Student: A phenylalanine in a loop, just ahead of a helix, marks this site on the target, a polyhydroxyalkanoic acid system family protein from Stenotrophomonas.

The target sequence is: MSRLDIRHDHTHSPDVARSVIQEMVAKLGNSFPLKTEWVGDVLNFSGTGVKGLIELIPGQVHVTANLSFPASLMEDRVHGEIQRVLQEKLA

The starting minibinder, 91 residues long, is: NEPQFKPGETPEERKKRIEEMTKASKEALKYYLENSDEMTVDDVDELFRKLLRRLRKEGFTEEELKDIIKEFKKLKKKFKKRKKLKKLLKN

Backbone model:
């Protein structure tokens, strides 16, 4: 079982943050397909061996996820992609 | 090579563990390779190499890996055909 916990501070509007998060999840879905559902400011996502959420907090995005075998084999790819998108799009 | 057991594991418990991990491996390979548009052939090979490394670490024998390897070869062939068709349709 692999666990991701990423907090990213930013100064963007909630609309920009939501758009970036939607793009990020779409990119992750290209590596392993995900189902997503927005509940207020929380984007829930799940797939084969993947379950997590992304919370939009004022000035911060908080990503948490659990990756079970065999999706845990992709942890480094997933972690790096999340960090890259947040750093490039929500600097 | 000889079957490897976890500490205190019975033969029946090992058999169940191998069967469950084999099923999970095959299901995940099918899901990722059939539904991922952004993975390259190199990405697919890397994923499978990591999967085999993990299964060997979990105590799989080479005989126990044969069915998973056969399934991967079949799925990779379909994946390569799908990628080639998409390239032709874009041109």
């Amino acid at each position: 079982m692999s666990r991701l916990d990423i907090r990213h501070d930013h100064t963007h509007s909630p609309d920009v943050a939501r758009s970036v998060i939607q793009e990020m999840v779409a990119k992750l879905g290209n590596s392993f397909p995900l189902k997503t559902e927005w509940v207020g400011d929380v984007l829930n996502f799940s797939g084969t061996g993947v379950k997590g959420l992304i919370e939009l907090i004022p000035g911060q995005v908080h990503v948490t996820a659990n990756l079970s075998f065999p999706a845990s084999l992709m942890e480094d790819r997933v972690h790096g992609e999340i960090q890259r998108v947040l750093q490039e799009k929500l600097a | 090579n000889e079957p490897q057991f976890k500490p205190g594991e019975t033969p029946e418990e090992r058999k169940k563990r191998i069967e469950e991990m084999t099923k999970a491996s095959k299901e995940a390979l099918k899901y990722y390779l059939e539904n991922s548009d952004e993975m390259t052939v190199d990405d697919v090979d890397e994923l499978f190499r990591k999967l085999l490394r993990r299964l060997r670490k979990e105590g799989f024998t080479e005989e126990e890996l044969k069915d998973i390897i056969k399934e991967f070869k079949k799925l990779k062939k379909k994946f390569k055909k799908r990628k080639k068709l998409k390239k032709l349709l874009k041109n």

How do they fit together?

Tutor: At the start, the binder has no reliable placement on the target. Every structure and every effect on binding we discuss is computed rather than measured.

Student: What does Leu51Phe do in the binder's second helix?

Tutor: Leu51 has no known partners, and predicted affinity stays about the same. The larger ring leaves the placement unresolved, so the starting design remains the current lead.

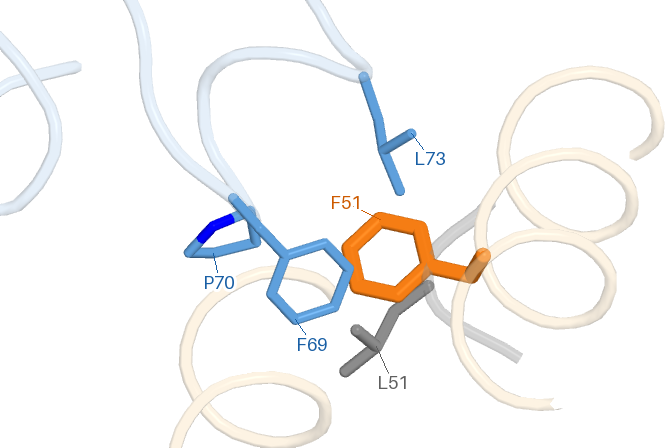
Leu51Phe near target Phe69, Pro70 and Leu73, with the old side chain gray, the new one orange and target residues blue. Each close-up shows one of several predicted models, with close polar atoms joined by dashes; some don't hold up in repeat predictions, and the text doesn't count them.

Student: And Tyr32Val, in the first helix?

Tutor: Tyr32 has no assignable contacts either. The small, branched valine is expected neither to help nor to hurt, and the docking stays uncertain.

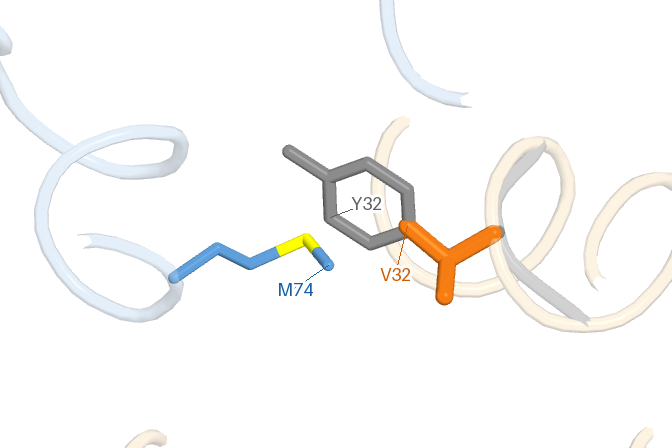
Tyr32Val beside target Met74, with the old binder overlaid on the new pose.

Student: What about Tyr31Asn + Lys50Arg, one change in each of those helices?

Tutor: Neither old residue has a defined partner. Predicted affinity is essentially unchanged, and there is still no dependable interface to interpret.

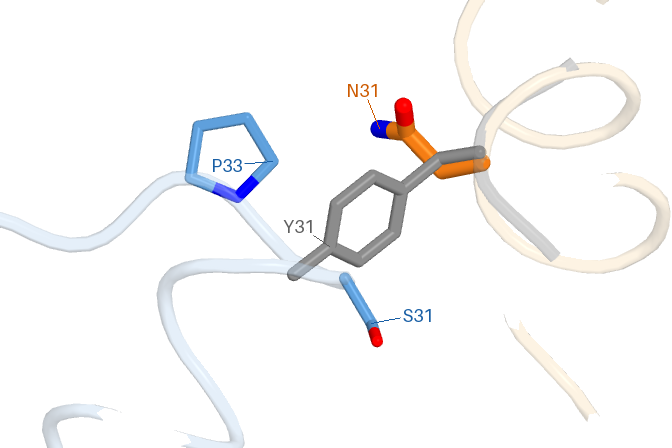
Tyr31Asn near target Ser31 and Pro33, with the old binder overlaid on the new pose.

Student: How does Tyr32His + Arg54Leu fare, again across both helices?

Tutor: The old contacts are unknown, and this variant is expected to be a weaker binder. With its placement also unsettled, contacts cannot say why.

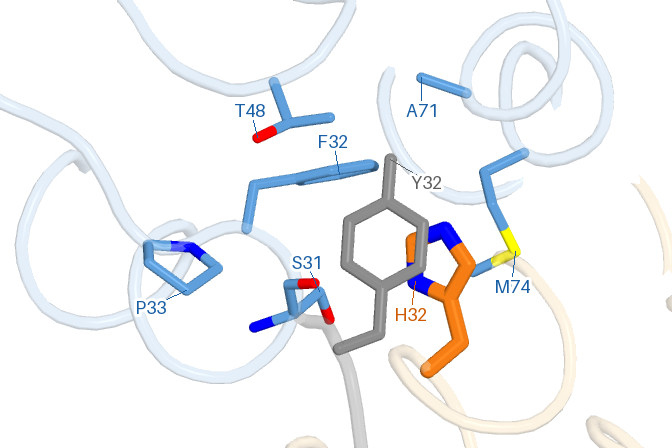
Tyr32His near target Ser31, Phe32 and Met74.

Student: What happens with Ser36Gln, in the loop between the helices?

Tutor: Ser36 has no established contact. The change is predicted to stabilize the complex and gives a new lead. The binder now has a clear placement, with Gln36 hydrogen-bonding to target Ser31 and resting against it and Met74. The longer side chain probably reaches a partner that serine cannot.

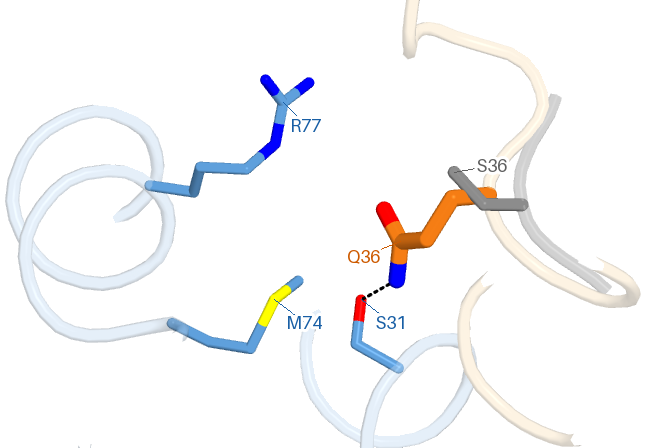
Ser36Gln near target Ser31, Met74 and Arg77, with the old binder overlaid on the new pose.

Student: From there, what about Ser25Met + Leu47Tyr?

Tutor: Ser25, in the first helix, grazes target Phe69, while Leu47, in the second, lies against target Leu73 and Met74. Predicted affinity decreases sharply, and the defined placement is lost. Added bulk may crowd this hydrophobic patch, though neither change can be blamed alone.

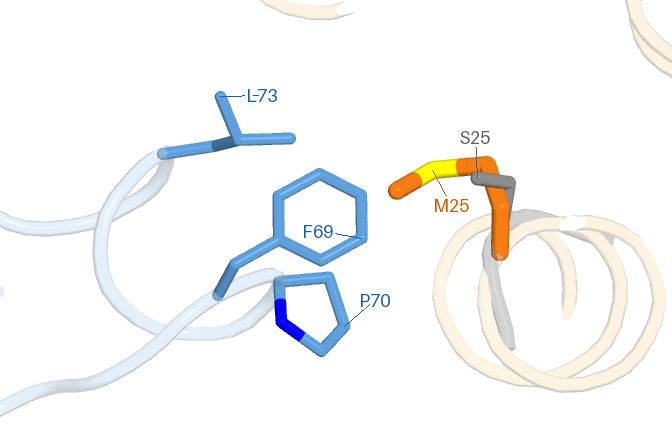
Ser25Met near target Phe69, Pro70 and Leu73, overlaid on the earlier pose.

Student: And Tyr32Leu?

Tutor: In the current lead, Tyr32 leans on target Phe32 and Met74. Leucine is expected to hurt. The docking becomes uncertain, perhaps because its shape fills the ring's space poorly.

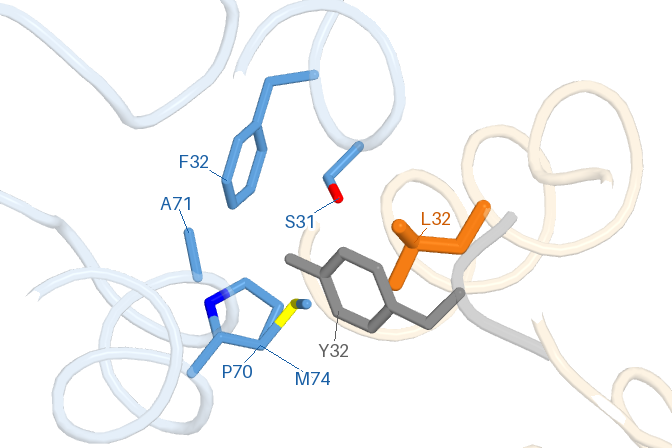
Tyr32Leu near target Ser31, Phe32 and Met74.

Student: What does Lys50Arg do by itself?

Tutor: Lys50 forms a salt bridge with target Asp76. The variant is predicted to bind more weakly, and has no trustworthy placement. Arginine keeps the charge, so its size or geometry may be the trouble.

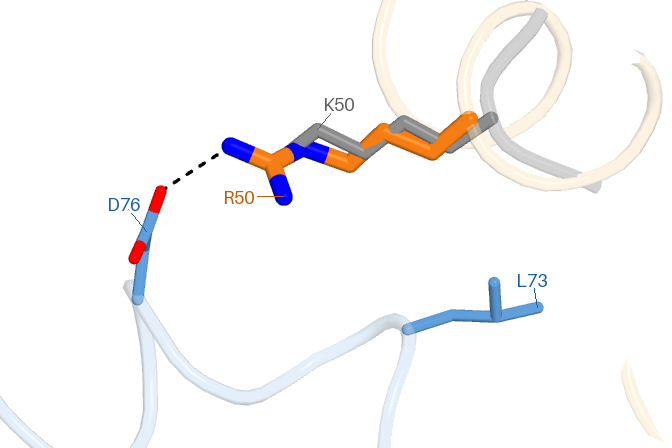
Lys50Arg near target Leu73 and Asp76.

Student: And Lys50Glu?

Tutor: This replaces the same partner of target Asp76, and is predicted to destabilize the complex greatly. No clear arrangement remains, plausibly because two negative charges would face each other.

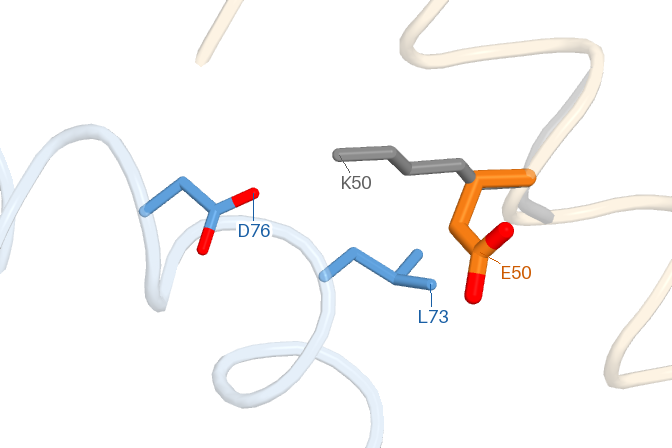
Lys50Glu near target Leu73 and Asp76, overlaid on the earlier pose.

Student: The next step is Ala28Phe + Asp43Glu. Where do those sit?

Tutor: Ala28, in the first helix, touches target Pro70, and Asp43, in the second, makes a salt bridge with target Arg77. Predicted affinity increases, and both changes are kept. Phe28 reaches target Met74 as well as Pro70, while Glu43 only brushes Arg77. Binder Tyr32 leaves target Phe32, and Gln36 loses its hydrogen bond. The ring's extra packing may outweigh those losses, but the two changes are not separated here.

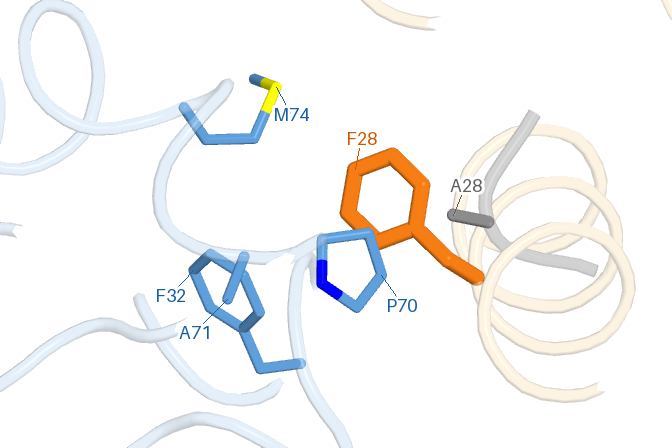
Ala28Phe near target Phe32, Pro70, Ala71 and Met74.

Student: What comes of Ala24Ile + Phe28Lys, both in the first helix?

Tutor: Ala24 skims target Pro70, and Phe28 covers Pro70 and Met74. This is expected to be a much weaker binder, with no settled position. Burying a charge among nonpolar groups is a likely cost, and isoleucine could add crowding.

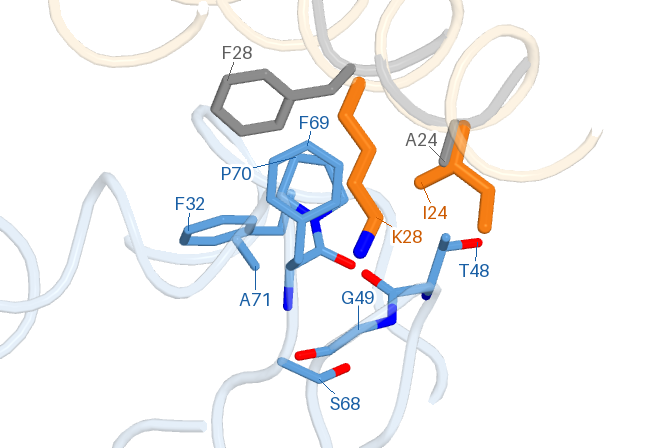
Ala24Ile + Phe28Lys near target Phe32, Phe69, Pro70 and Ala71, overlaid on the earlier pose.

Student: How about Tyr32Ile?

Tutor: Tyr32 now contacts target Ser31 and Met74. The variant is predicted to bind far more tightly and becomes the current lead. Ile32 keeps both partners, binder Phe28 adds target Ala71 and Leu73, and Gln36 regains its hydrogen bond to target Ser31. A compact neighbor may let Phe28 settle in. Valine and leucine bring no gain in earlier designs lacking that ring, so both shape and context could matter.

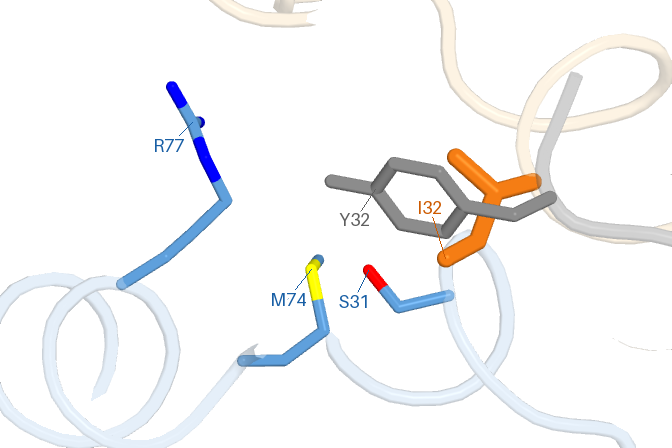
Tyr32Ile near target Ser31, Met74 and Arg77.

Student: What does Gln36Asp do?

Tutor: Gln36 hydrogen-bonds to target Ser31. With aspartate, predicted affinity decreases. The bond survives, so the contacts do not explain the drop, though shorter reach or added charge might.

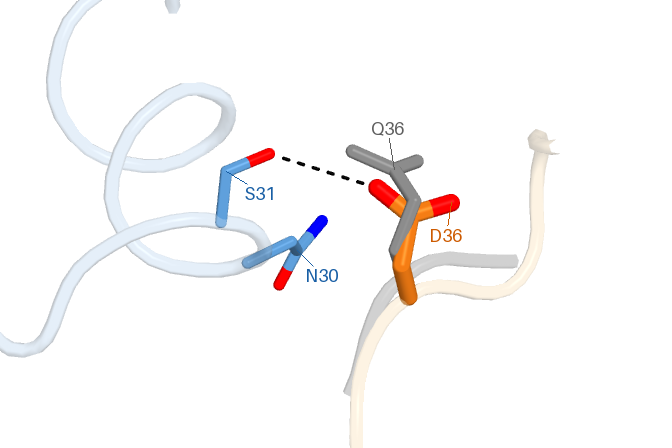
Gln36Asp near target Asn30 and Ser31.

Student: And Tyr31Asn + Glu43Asp?

Tutor: Tyr31 hydrogen-bonds to the backbone of target Gly29 and lies across target Ser31, Phe32 and Pro33. Glu43 has a salt bridge to target Arg77 in this lead. Together the changes are expected to hurt. Asn31 bonds to the backbone of target Ser31 but packs only against Pro33, Asp43 keeps the bridge, and binder Asn35 meets target Asn30. Losing the ring's broad coverage is a plausible, unproven cause.

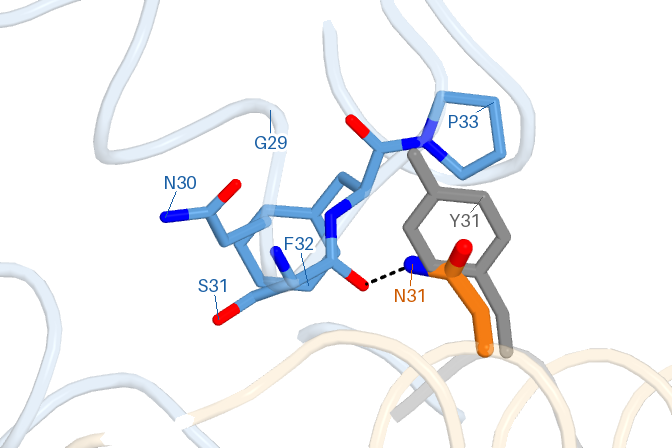
Tyr31Asn near target Gly29, Ser31, Phe32 and Pro33.

Student: What about Phe28Met?

Tutor: Phe28 spans target Pro70, Ala71, Leu73 and Met74. Predicted affinity holds about level, and the lead keeps phenylalanine. Met28 retains only Pro70, so contacts alone do not account for this tolerance. A sizable nonpolar side chain may be enough.

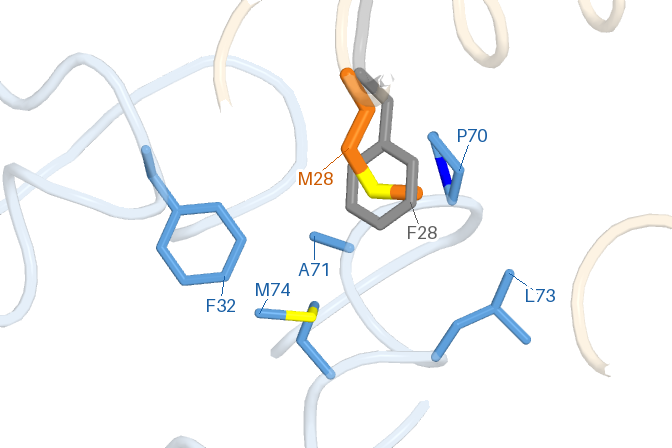
Phe28Met near target Pro70, Ala71, Leu73 and Met74.

Student: How does Ala24Asp + Met39Pro turn out?

Tutor: Ala24 sits against target Pro70, and Met39, in the loop, against target Arg77. This step is predicted to destabilize the complex severely. Asp24 hardly reaches Pro70, and Pro39 has no lasting contact. Binder Phe28 also loses target Ala71 and Leu73, and Ile32 loses Met74. Proline may reshape the loop, or aspartate may unsettle the helix.

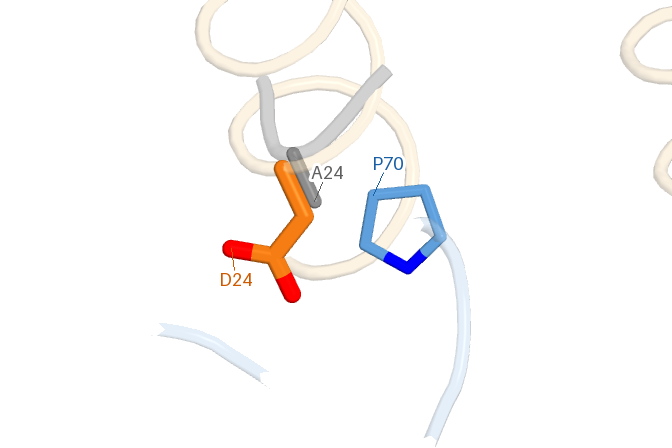
Ala24Asp beside target Pro70.

Student: And Ala24Glu?

Tutor: Starting from that same contact with target Pro70, predicted affinity is little changed, so alanine stays. Glu24 still touches Pro70, and binder Asn35 picks up target Asn30. Negative charge as such seems acceptable here.

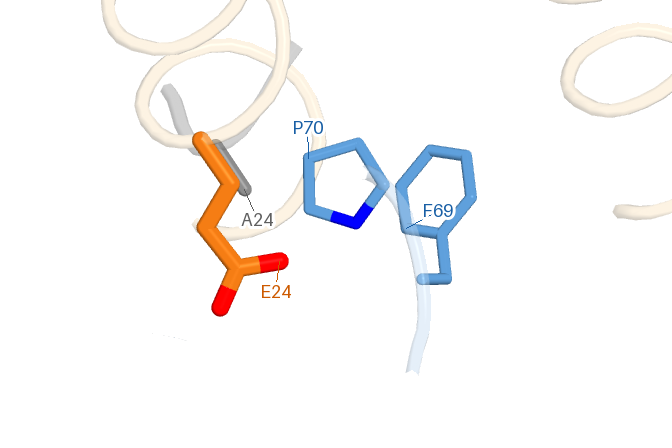
Ala24Glu near target Phe69 and Pro70.

Student: What happens with Phe28Tyr + Glu43Ser?

Tutor: Phe28 covers the target patch from Pro70 to Met74, and Glu43 pairs with target Arg77. The variant is predicted to bind much more weakly. Tyr28 hydrogen-bonds to the backbone of target Ser31 and trades target Leu73 for Phe32. Ser43 offers Arg77 only a hydrogen bond, and binder Ile32 loses target Met74. Shifted packing, the missing charge pair or both could be responsible.

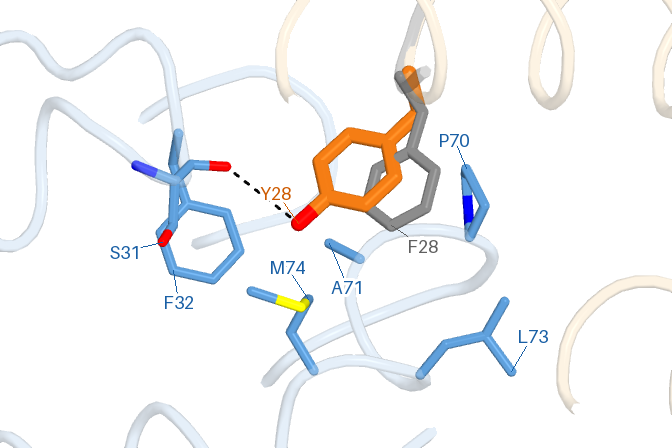
Phe28Tyr near target Ser31, Phe32, Pro70, Leu73 and Met74.

Student: And Ile32Met + Gln36Arg?

Tutor: Ile32 touches target Ser31 and Met74, and Gln36 bonds to that serine. The pair is expected to hurt badly. Met32 keeps only Met74, and binder Phe28 loses target Ala71. Arg36 retains the hydrogen bond, adds packing and forms a salt bridge with target Glu81, but lies near the positive target Arg77. Repulsion and a looser fit may outweigh the new contacts.

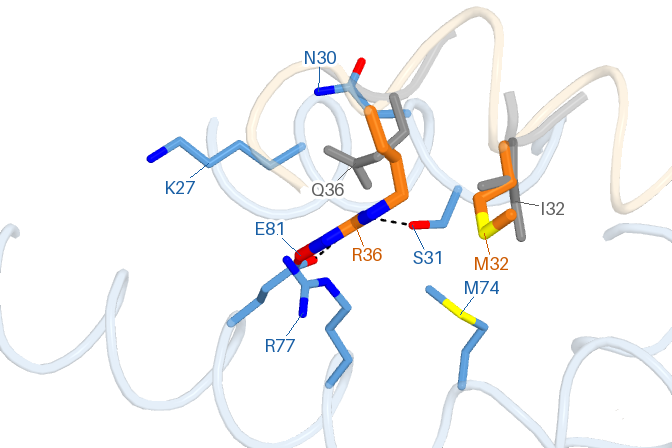
Ile32Met + Gln36Arg near target Ser31, Met74, Arg77 and Glu81.

Student: Which design comes out best overall?

Tutor: The one carrying Ala28Phe + Tyr32Ile + Ser36Gln + Asp43Glu. It is expected to be a far stronger binder than the start, and its interface is modelled with confidence.

Its sequence is: NEPQFKPGETPEERKKRIEEMTKASKEFLKYILENQDEMTVDEVDELFRKLLRRLRKEGFTEEELKDIIKEFKKLKKKFKKRKKLKKLLKN

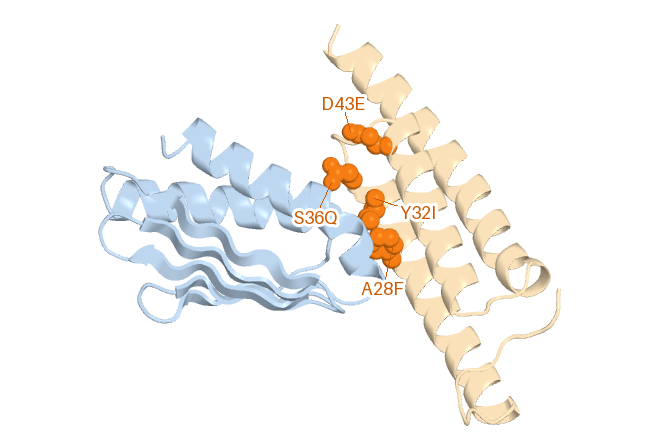
The final complex, with the target pale blue, the binder pale orange and side chains that differ from the start as orange spheres.

Student: So what does this target want from a binder?

Tutor: The predictions favor nonpolar cover over the target stretch from Phe69 to Met74. On the binder, that means phenylalanine or methionine at 28 with isoleucine at 32. Leu47 and Leu51 extend the cover, while Met21, Arg54 and Leu55 gather around target Phe69, and position 24 accepts alanine or glutamate.

Around that core, they favor binder Tyr31 across target Ser31 to Pro33, a neutral Gln36 bonding to target Ser31, and Met39 plus an acidic residue at 43 against target Arg77. Lysine is preferred at binder position 50, although its salt bridge is not among the final contacts.

They argue against aspartate at 36 and arginine or glutamate at 50. Less certainly, since these changes come in pairs, they disfavor lysine or tyrosine at 28, extra bulk at 25 and 47, proline at 39 and arginine at 36. Added polar contacts do not guarantee higher predicted affinity, especially when the hydrophobic packing loosens.